# Side-chain swaps in a nanobody modelled against the phosphatase Stp

The starting design was a nanobody (VHH) whose CDR loops and framework lay against a largely helical patch of the serine/threonine phosphatase Stp from Bacillales. All structures were computed, and every effect described here reflects the scoring of a predicted interface rather than a measurement.

Target sequence: MIKTVHVSHVGCVRPVNEDSVFVSTLEHGYTLGVVADGMGGHLAGDTASRLAVDTVAEDLSSLEQDMSMESIRAALGDAILHANAVIYREASADERLHNMGTTIVAVLLRGSEGYIGHIGDSRAYKVVPGQVIRLTDDHTLVNELFKSGQITEDQLETHPRKNVLSRALGTDVDVTVELTPVTIGEGEVLLLCSDGLSNRVSRELIGQISGSLDLPLEERADRLLQLALLAGGEDNITVAMFEHQEEVVGQRIKGWDS

Starting nanobody: QVQLQESGGGLVQAGGSLRLSCAASGSDYIINLMGWYRQAPGKEREFVAAIDSGGKPYYADSVKGRFTISRDNAKNTVYLQMNSLKPEDTAVYYCAVVLKDGTLRLYWGQGTQVTVSS

Modelled complex:
Amino acid sequence: MIKTVHVSHVGCVRPVNEDSVFVSTLEHGYTLGVVADGMGGHLAGDTASRLAVDTVAEDLSSLEQDMSMESIRAALGDAILHANAVIYREASADERLHNMGTTIVAVLLRGSEGYIGHIGDSRAYKVVPGQVIRLTDDHTLVNELFKSGQITEDQLETHPRKNVLSRALGTDVDVTVELTPVTIGEGEVLLLCSDGLSNRVSRELIGQISGSLDLPLEERADRLLQLALLAGGEDNITVAMFEHQEEVVGQRIKGWDS
Amino acid sequence: QVQLQESGGGLVQAGGSLRLSCAASGSDYIINLMGWYRQAPGKEREFVAAIDSGGKPYYADSVKGRFTISRDNAKNTVYLQMNSLKPEDTAVYYCAVVLKDGTLRLYWGQGTQVTVSS
């Protein structure tokens, strides 16, 4: 059974929360999670992130039973490409939404396995005992420069353009979605987040809190949010978490979430 | 409204120690998380350490092993013991608390200067 939680907070500095999140358990044992971090002036970022989440959720609302992993990958990718087209069209039709765009990081699971799709610098982590694994590479200018050997790893944090995205959803007619397989083993946690968490809370601390099995999943999410706020709260903060919980055997409390 | 009073900053030689404290007053709210961030001139704010109401600490990698955070729930006071100080630790240290009263709220203090001479 996959237990889910999500939290989102405007932070302490920004006047508007331009992040959007959707998390739902779907029919036939599917789970969908989507985190989008919107950008653009005049509330355009709020519009972009909401369109991304709503389009993906609508497209994936009625999935066939027992889809193959390849079909799950394709469905998630197609939904994100559709969101790109919707956002691009809306931005082209309204001067107030000019240049709007969003990041996206999403997961579609059948049971405990499926795919992550992402564009931008929102991230996915998998937390296993003793280890935190980042499943996504940021689509940023500095990360591309680093991969090509033009800057060193220590220059990533100090580069004057460290926050410039190399890919965003909705800003071009074409976009490439990065799709990554994922499996959440028993007692493991998948975490999706906007950069309001990851820029302020280290990977090690994300892992420490996400893996605190002595705390309910909801409290783990609240603690991550509290740490991001304490570290400055300068950005919108969004976290979605997915825990593969053991089934209770021999009790009549089984078979679905409670 | 929560008010925060920091103390314990100052000038110290490299390798030395300081202990910061911060007392929170003016609220009946449960203080969920207490901690510290710092800011050096020309740099962004940096998380240092935090401690929850149950006493579980969280540290930035840059201070782990050298700094120890603790809290006294009866006094609503958080402490930061800073050992093996380095010139790179020079910054204004801000006390911060997070409370939950319907929604999460952040409060921070005026800051205290820590200067580590080489």
């Amino acid at each position: 059974m996959i237990k889910t939680v999500h939290v989102s907070h405007v932070g302490c500095v920004r006047p508007v929360n331009e992040d959007s999140v959707f998390v739902s358990t779907l029919e036939h044992g599917y789970t969908l999670g989507v985190v989008a971090d919107g950008m653009g002036g005049h509330l355009a970022g709020d519009t972009a992130s909401r369109l991304a989440v709503d389009t993906v959720a609508e497209d994936l609302s009625s999935l066939e039973q027992d889809m193959s992993m390849e079909s799950i990958r394709a469905a998630l990718g197609d939904a994100i490409l559709h969101a790109n087209a919707v956002i691009y069209r809306e931005a082209s039709a309204d001067e107030r939404l000019h240049n709007m765009g969003t990041t996206i990081v999403a997961v579609l699971l059948r049971g405990s396995e499926g795919y992550i799709g992402h564009i931008g610098d929102s991230r996915a982590y998998k937390v296993v005992p003793g280890q935190v694994i980042r499943l996504t590479d940021d689509h940023t200018l500095v990360n591309e420069l680093f991969k090509s050997g033009q800057i060193t790893e220590d220059q990533l944090e100090t580069h004057p353009r460290k926050n410039v995205l190399s890919r965003a959803l909705g800003t071009d007619v074409d976009v490439t979605v990065e799709l990554t397989p994922v499996t959440i083993g028993e007692g493991e946690v998948l975490l999706l987040c906007s950069d309001g968490l990851s820029n302020r809370v280290s990977r090690e601390l994300i892992g420490q809190i996400s893996g605190s099995l002595d705390l309910p999943l909801e409290e783990r999410a609240d603690r991550l949010l509290q740490l991001a706020l304490l570290a400055g709260g300068e950005d919108n903060i969004t976290v979605a978490m997915f825990e593969h919980q053991e089934e209770v055997v021999g009790q009549r409390i089984k078979g679905w979430d409670s | 409204q929560v008010q925060l009073q920091e103390s314990g900053g100052g000038l110290v030689q490299a390798g030395g120690s300081l202990r910061l404290s911060c007392a929170a007053s003016g609220s009946d709210y449960i203080i969920n998380l207490m901690g510290w961030y710092r800011q050096a001139p020309g740099k962004e704010r940096e998380f240092v350490a935090a401690i929850d109401s149950g006493g579980k600490p969280y540290y930035a990698d840059s201070v782990k092993g050298r700094f120890t955070i603790s809290r006294d729930n009866a006094k609503n006071t958080v402490y930061l013991q800073m050992n093996s100080l380095k010139p790179e630790d020079t910054a204004v240290y801000y006390c911060a608390v997070v409370l939950k009263d319907g929604t999460l709220r952040l409060y921070w203090g005026q800051g205290t200067q820590v200067t580590v001479s080489s």

Numbering is sequential along each chain and follows no antibody scheme. Binder Leu33, Phe47, Ala50, Ala96 and Val98 gathered around target Leu230. Binder Asp52 and Tyr58 engaged target Arg223, while Leu104 and Leu106 of CDR3 rested on target Leu229. Each variant was built from and compared with the best design so far, called the reference. All swaps were in the binder.

1. The CDR1 pair p.Tyr29Gly and p.Asn32Met improved the modelled interface. Position 29 had no steady target contact before or after, and position 32 only grazed target Gln226, so direct contacts did not explain the gain. Elsewhere, binder Val98 and Leu106 added packing around target Leu229 and Leu230, while binder Lys100 lost its salt bridge to target Asp222. Both swaps were carried forward.

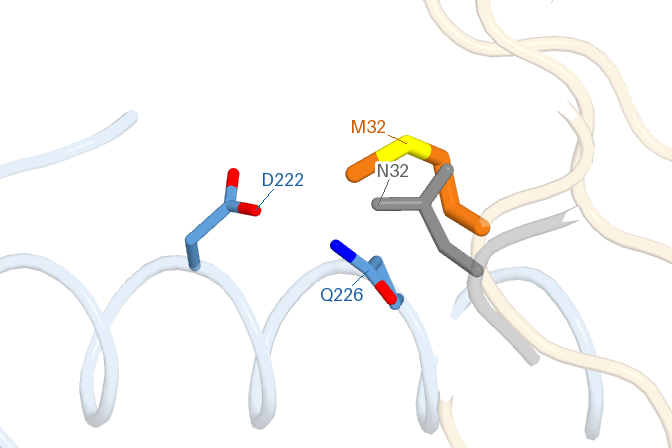
The p.Asn32Met swap, with the old side chain in gray, the new one in orange, and target Asp222 and Gln226 in blue. Throughout, dashed lines are the polar contacts of just the one model drawn; the text follows the consensus of the predictions, so the two can differ.

2. With p.Tyr58Leu and p.Thr103Gln, the variant came out far behind in the prediction. In CDR2, Tyr58 had lain against target Ile209, Arg223 and Leu227 and hydrogen-bonded to the arginine; in CDR3, Thr103 had hydrogen-bonded to target His9. The variant could not be placed reliably, and neither swap could be singled out.

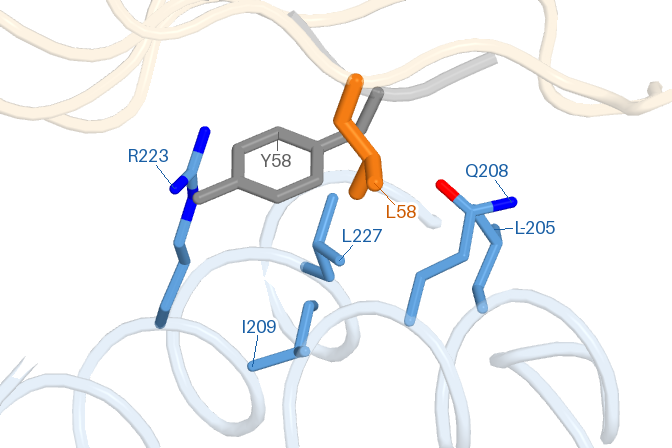
The p.Tyr58Leu site with target Ile209, Arg223 and Leu227.

3. Combining p.Tyr58Gln with p.Leu106Glu was predicted to weaken binding greatly. No dependable pose emerged. Binder Leu106 had touched target Cys12, Leu229, Leu230 and Gly232, a mostly nonpolar surface that probably suited a carboxylate poorly, although losing the tyrosine ring could also have been responsible.

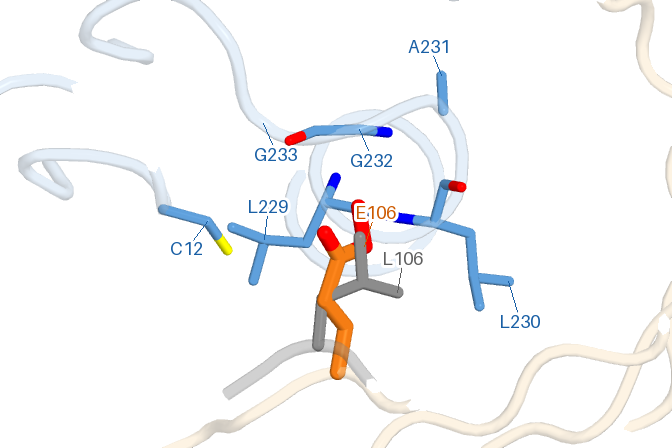
The p.Leu106Glu site with target Cys12, Leu229, Leu230 and Gly232.

4. The single CDR2 swap p.Ala50Tyr was far inferior by the score. Alanine had just brushed target Leu227 and Leu230, and with tyrosine the binder's placement became uncertain. There was probably too little room for an aromatic ring.

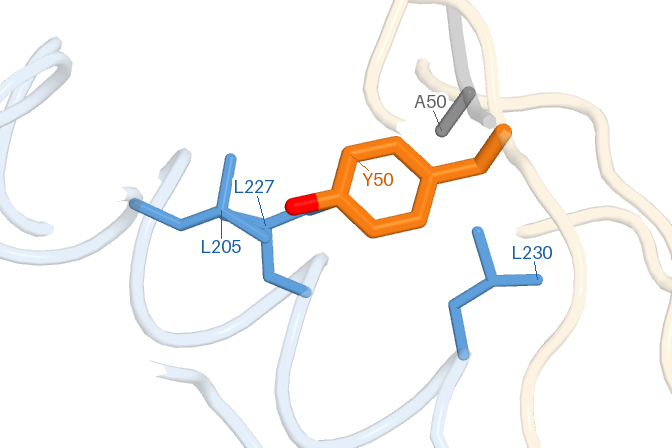
The p.Ala50Tyr site with target Leu205, Leu227 and Leu230.

5. After p.Met32Gln and p.Asp52Tyr, the modelled interface deteriorated sharply. Position 32 still only skimmed target Gln226. In CDR2, Tyr52 packed against target Arg223 and Gln226 and hydrogen-bonded to the arginine's backbone, but the aspartate's salt bridge to that arginine was gone. Losing the charge pair was a plausible cause, though it was not tested alone.

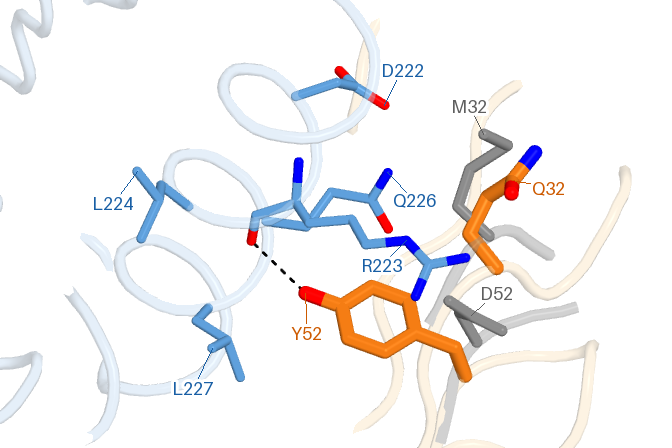
The p.Asp52Tyr and p.Met32Gln swaps with target Arg223 and Gln226.

6. The p.Met32Asp variant was predicted to bind much more weakly. Aspartate gained a hydrogen bond to target Gln226 but sat close to target Asp222. Repulsion between the carboxylates probably outweighed both that bond and the restored salt bridge from binder Lys100.

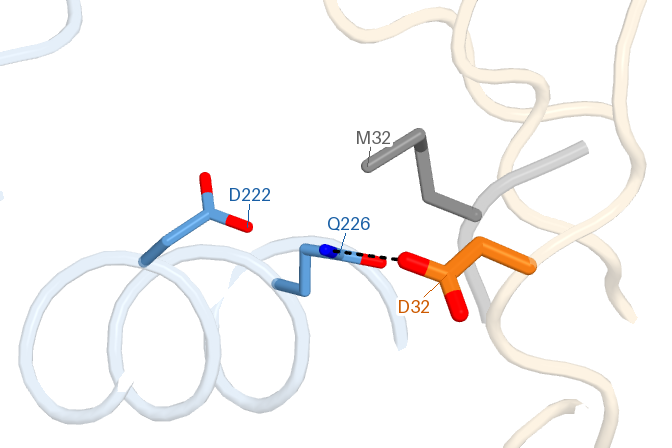
The p.Met32Asp swap with target Asp222 and Gln226.

7. Together, p.Tyr58Asp and p.Leu106Tyr were markedly inferior by the score. Without a trustworthy pose, new contacts could not be assigned. A charge beside target Ile209 and Leu227, extra bulk beside target Leu229, or both may have disrupted the fit.

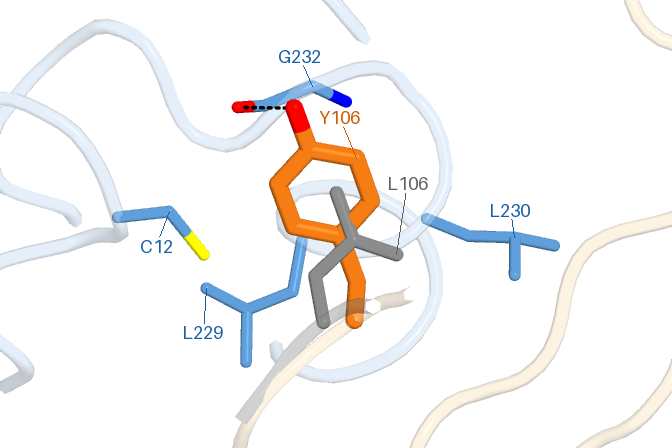
The p.Leu106Tyr site with target Cys12, Leu229 and Leu230.

8. The CDR1 swap p.Leu33Met left the prediction essentially unchanged. Methionine, similarly nonpolar, covered the same target residues: Gln226, Leu227 and Leu230. Binder Tyr58 lost its hydrogen bond and packing with target Arg223 at no evident cost, suggesting that these contacts were dispensable here. The reference kept Leu33.

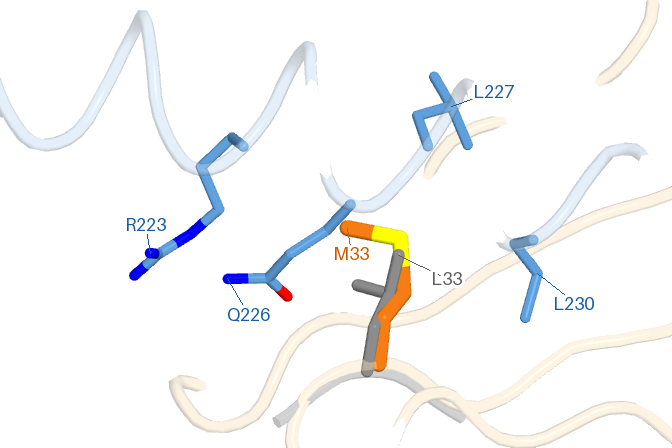
The p.Leu33Met swap with target Gln226, Leu227 and Leu230.

9. A variant carrying p.Lys56Arg and p.Leu104Pro came out far behind the reference in the prediction. In CDR2, Arg56 preserved the salt bridge to target Asp214 and traded a hydrogen bond with target Ser212 for packing on target Leu215. In CDR3, Pro104 touched target His9 and Leu229 but lacked leucine's backbone hydrogen bond to that histidine and its contact with target Leu225. Proline, which restricts the backbone and has no amide hydrogen, seemed the likelier cause.

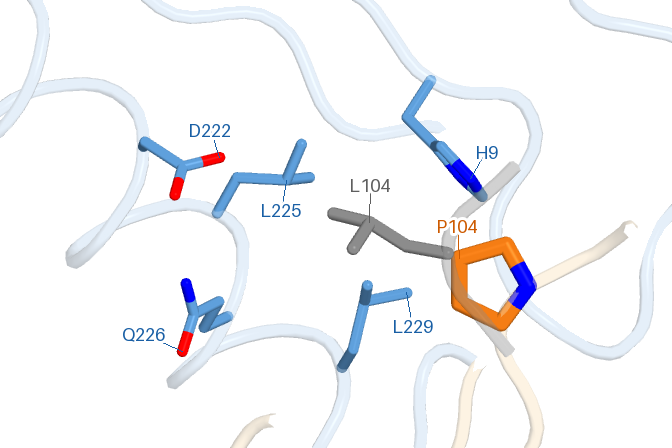
The p.Leu104Pro swap with target His9, Leu225 and Leu229.

10. Pairing p.Lys56Val with p.Tyr58Trp was predicted to weaken binding severely. The model found no convincing placement. Valine could not replace lysine's salt bridge to target Asp214, and tryptophan may have been too large for the tyrosine's site, but the two effects were not separable.

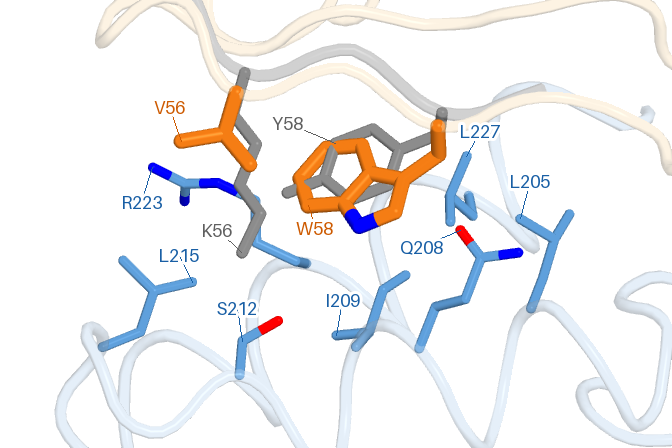
The p.Tyr58Trp and p.Lys56Val sites with target Ile209, Ser212, Leu215 and Arg223.

11. With p.Lys56Arg and p.Pro57Thr, the nanobody was predicted to bind more tightly. Arginine again paired with target Asp214 and lay on target Leu215. Where proline had scarcely reached target Gln208, Thr57 of CDR2 made a backbone hydrogen bond, and neighbouring binder Tyr58 added packing on target Leu205 and Gln208. Both swaps entered the reference. That arginine was tolerated here further implicated binder Pro104 in variant 9.

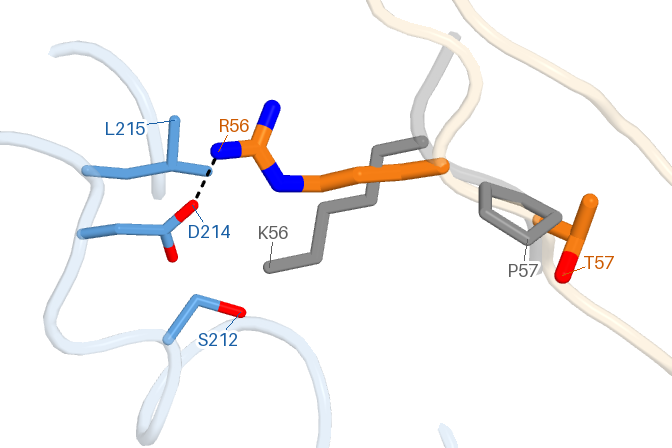
The p.Lys56Arg and p.Pro57Thr swaps with target Ser212, Asp214 and Leu215.

12. On its own, p.Leu106Ser was superior by the score. Serine gave up packing on target Cys12 and Leu229 for a hydrogen bond to the latter's backbone. In the binder framework, Tyr37 gained contact with target Leu230, while Trp108 hydrogen-bonded to that residue's backbone and touched target Ala231. The smaller side chain may have let the framework settle closer, offsetting losses that included the bond from binder Thr57 to target Gln208. This variant became the reference.

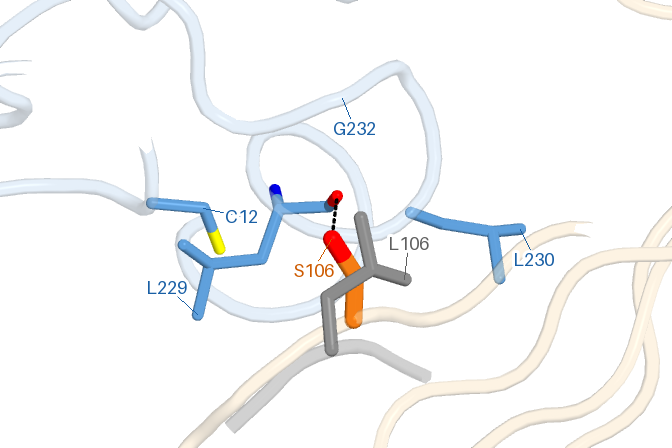
The p.Leu106Ser swap with target Cys12, Leu229 and Leu230.

13. Introducing p.Tyr58Lys and p.Ser106Ala made the modelled interface deteriorate greatly. The resulting pose was unreliable. Lysine would have put a positive charge near target Arg223 in place of a ring against target Leu205 and Ile209, and alanine lacked a hydroxyl to bond with the backbone of target Leu229. Either could have contributed.

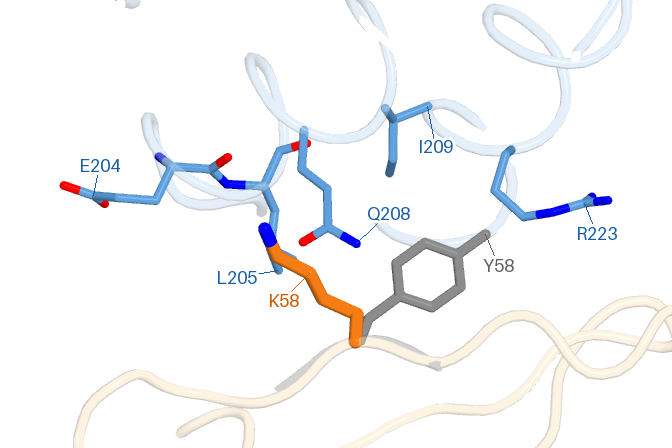
The p.Tyr58Lys swap laid onto the earlier design's pose, with target Leu205, Ile209 and Arg223.

14. The p.Leu33Asp variant came out behind in the prediction. Aspartate still touched target Gln226 and Leu230 but no longer Leu227, and binder Asp52 and Tyr58 lost packing on target Arg223. Since methionine had been tolerated, this site appeared to prefer a nonpolar side chain to a short, charged one.

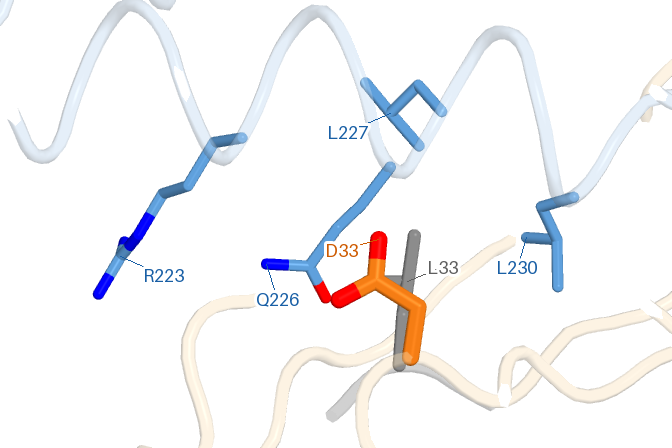
The p.Leu33Asp swap with target Gln226, Leu227 and Leu230.

15. The CDR3 pair p.Leu104Tyr and p.Ser106Ile was predicted to weaken binding. Tyrosine kept leucine's contacts and added hydrogen bonds to target Asp222 and Gln226, while isoleucine packed on target Cys12, Leu229 and Leu230. However, serine's hydrogen bond disappeared, and binder Tyr37 lost its hold on target Leu230 and Ala231. Renewed bulk at position 106 may have displaced the framework, although neither swap was isolated.

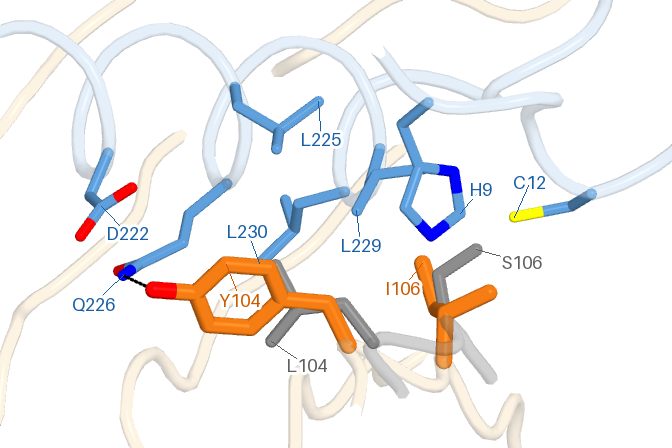
The p.Leu104Tyr and p.Ser106Ile swaps with target His9, Asp222, Gln226 and Leu229.

The best design overall was variant 12, which carried p.Tyr29Gly, p.Asn32Met, p.Lys56Arg, p.Pro57Thr and p.Leu106Ser. It came out far ahead of the starting design in the prediction, with a confidently modelled interface.

Final nanobody: QVQLQESGGGLVQAGGSLRLSCAASGSDGIIMLMGWYRQAPGKEREFVAAIDSGGRTYYADSVKGRFTISRDNAKNTVYLQMNSLKPEDTAVYYCAVVLKDGTLRSYWGQGTQVTVSS

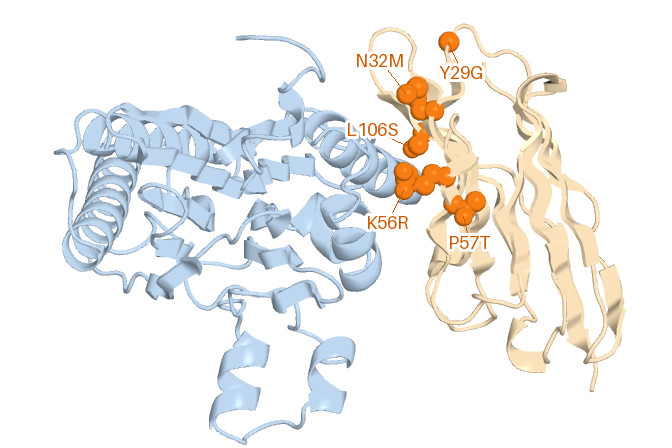
The whole final complex, with the target in pale blue, the binder in pale orange, and side chains that differ from the start as orange spheres.

Against this target, the predictions favored nonpolar binder residues over the helix spanning target Leu225 to Leu230: leucine or methionine at 33, a small alanine at 50, and the retained Val98 and Leu104. Around this core they favored complementary charges, with binder Asp52 facing target Arg223 and a basic residue at binder position 56 facing target Asp214. Tyrosine appeared best kept at binder position 58, since every replacement fared badly, though always alongside another swap. At binder position 106, a small hydrogen-bonding serine was preferred, accompanied by framework contacts from Tyr37 and Trp108. In the binder, the predictions disfavored aspartate at 32 or 33, a large ring at 50 and, less certainly, proline at 104 or bulk at 106.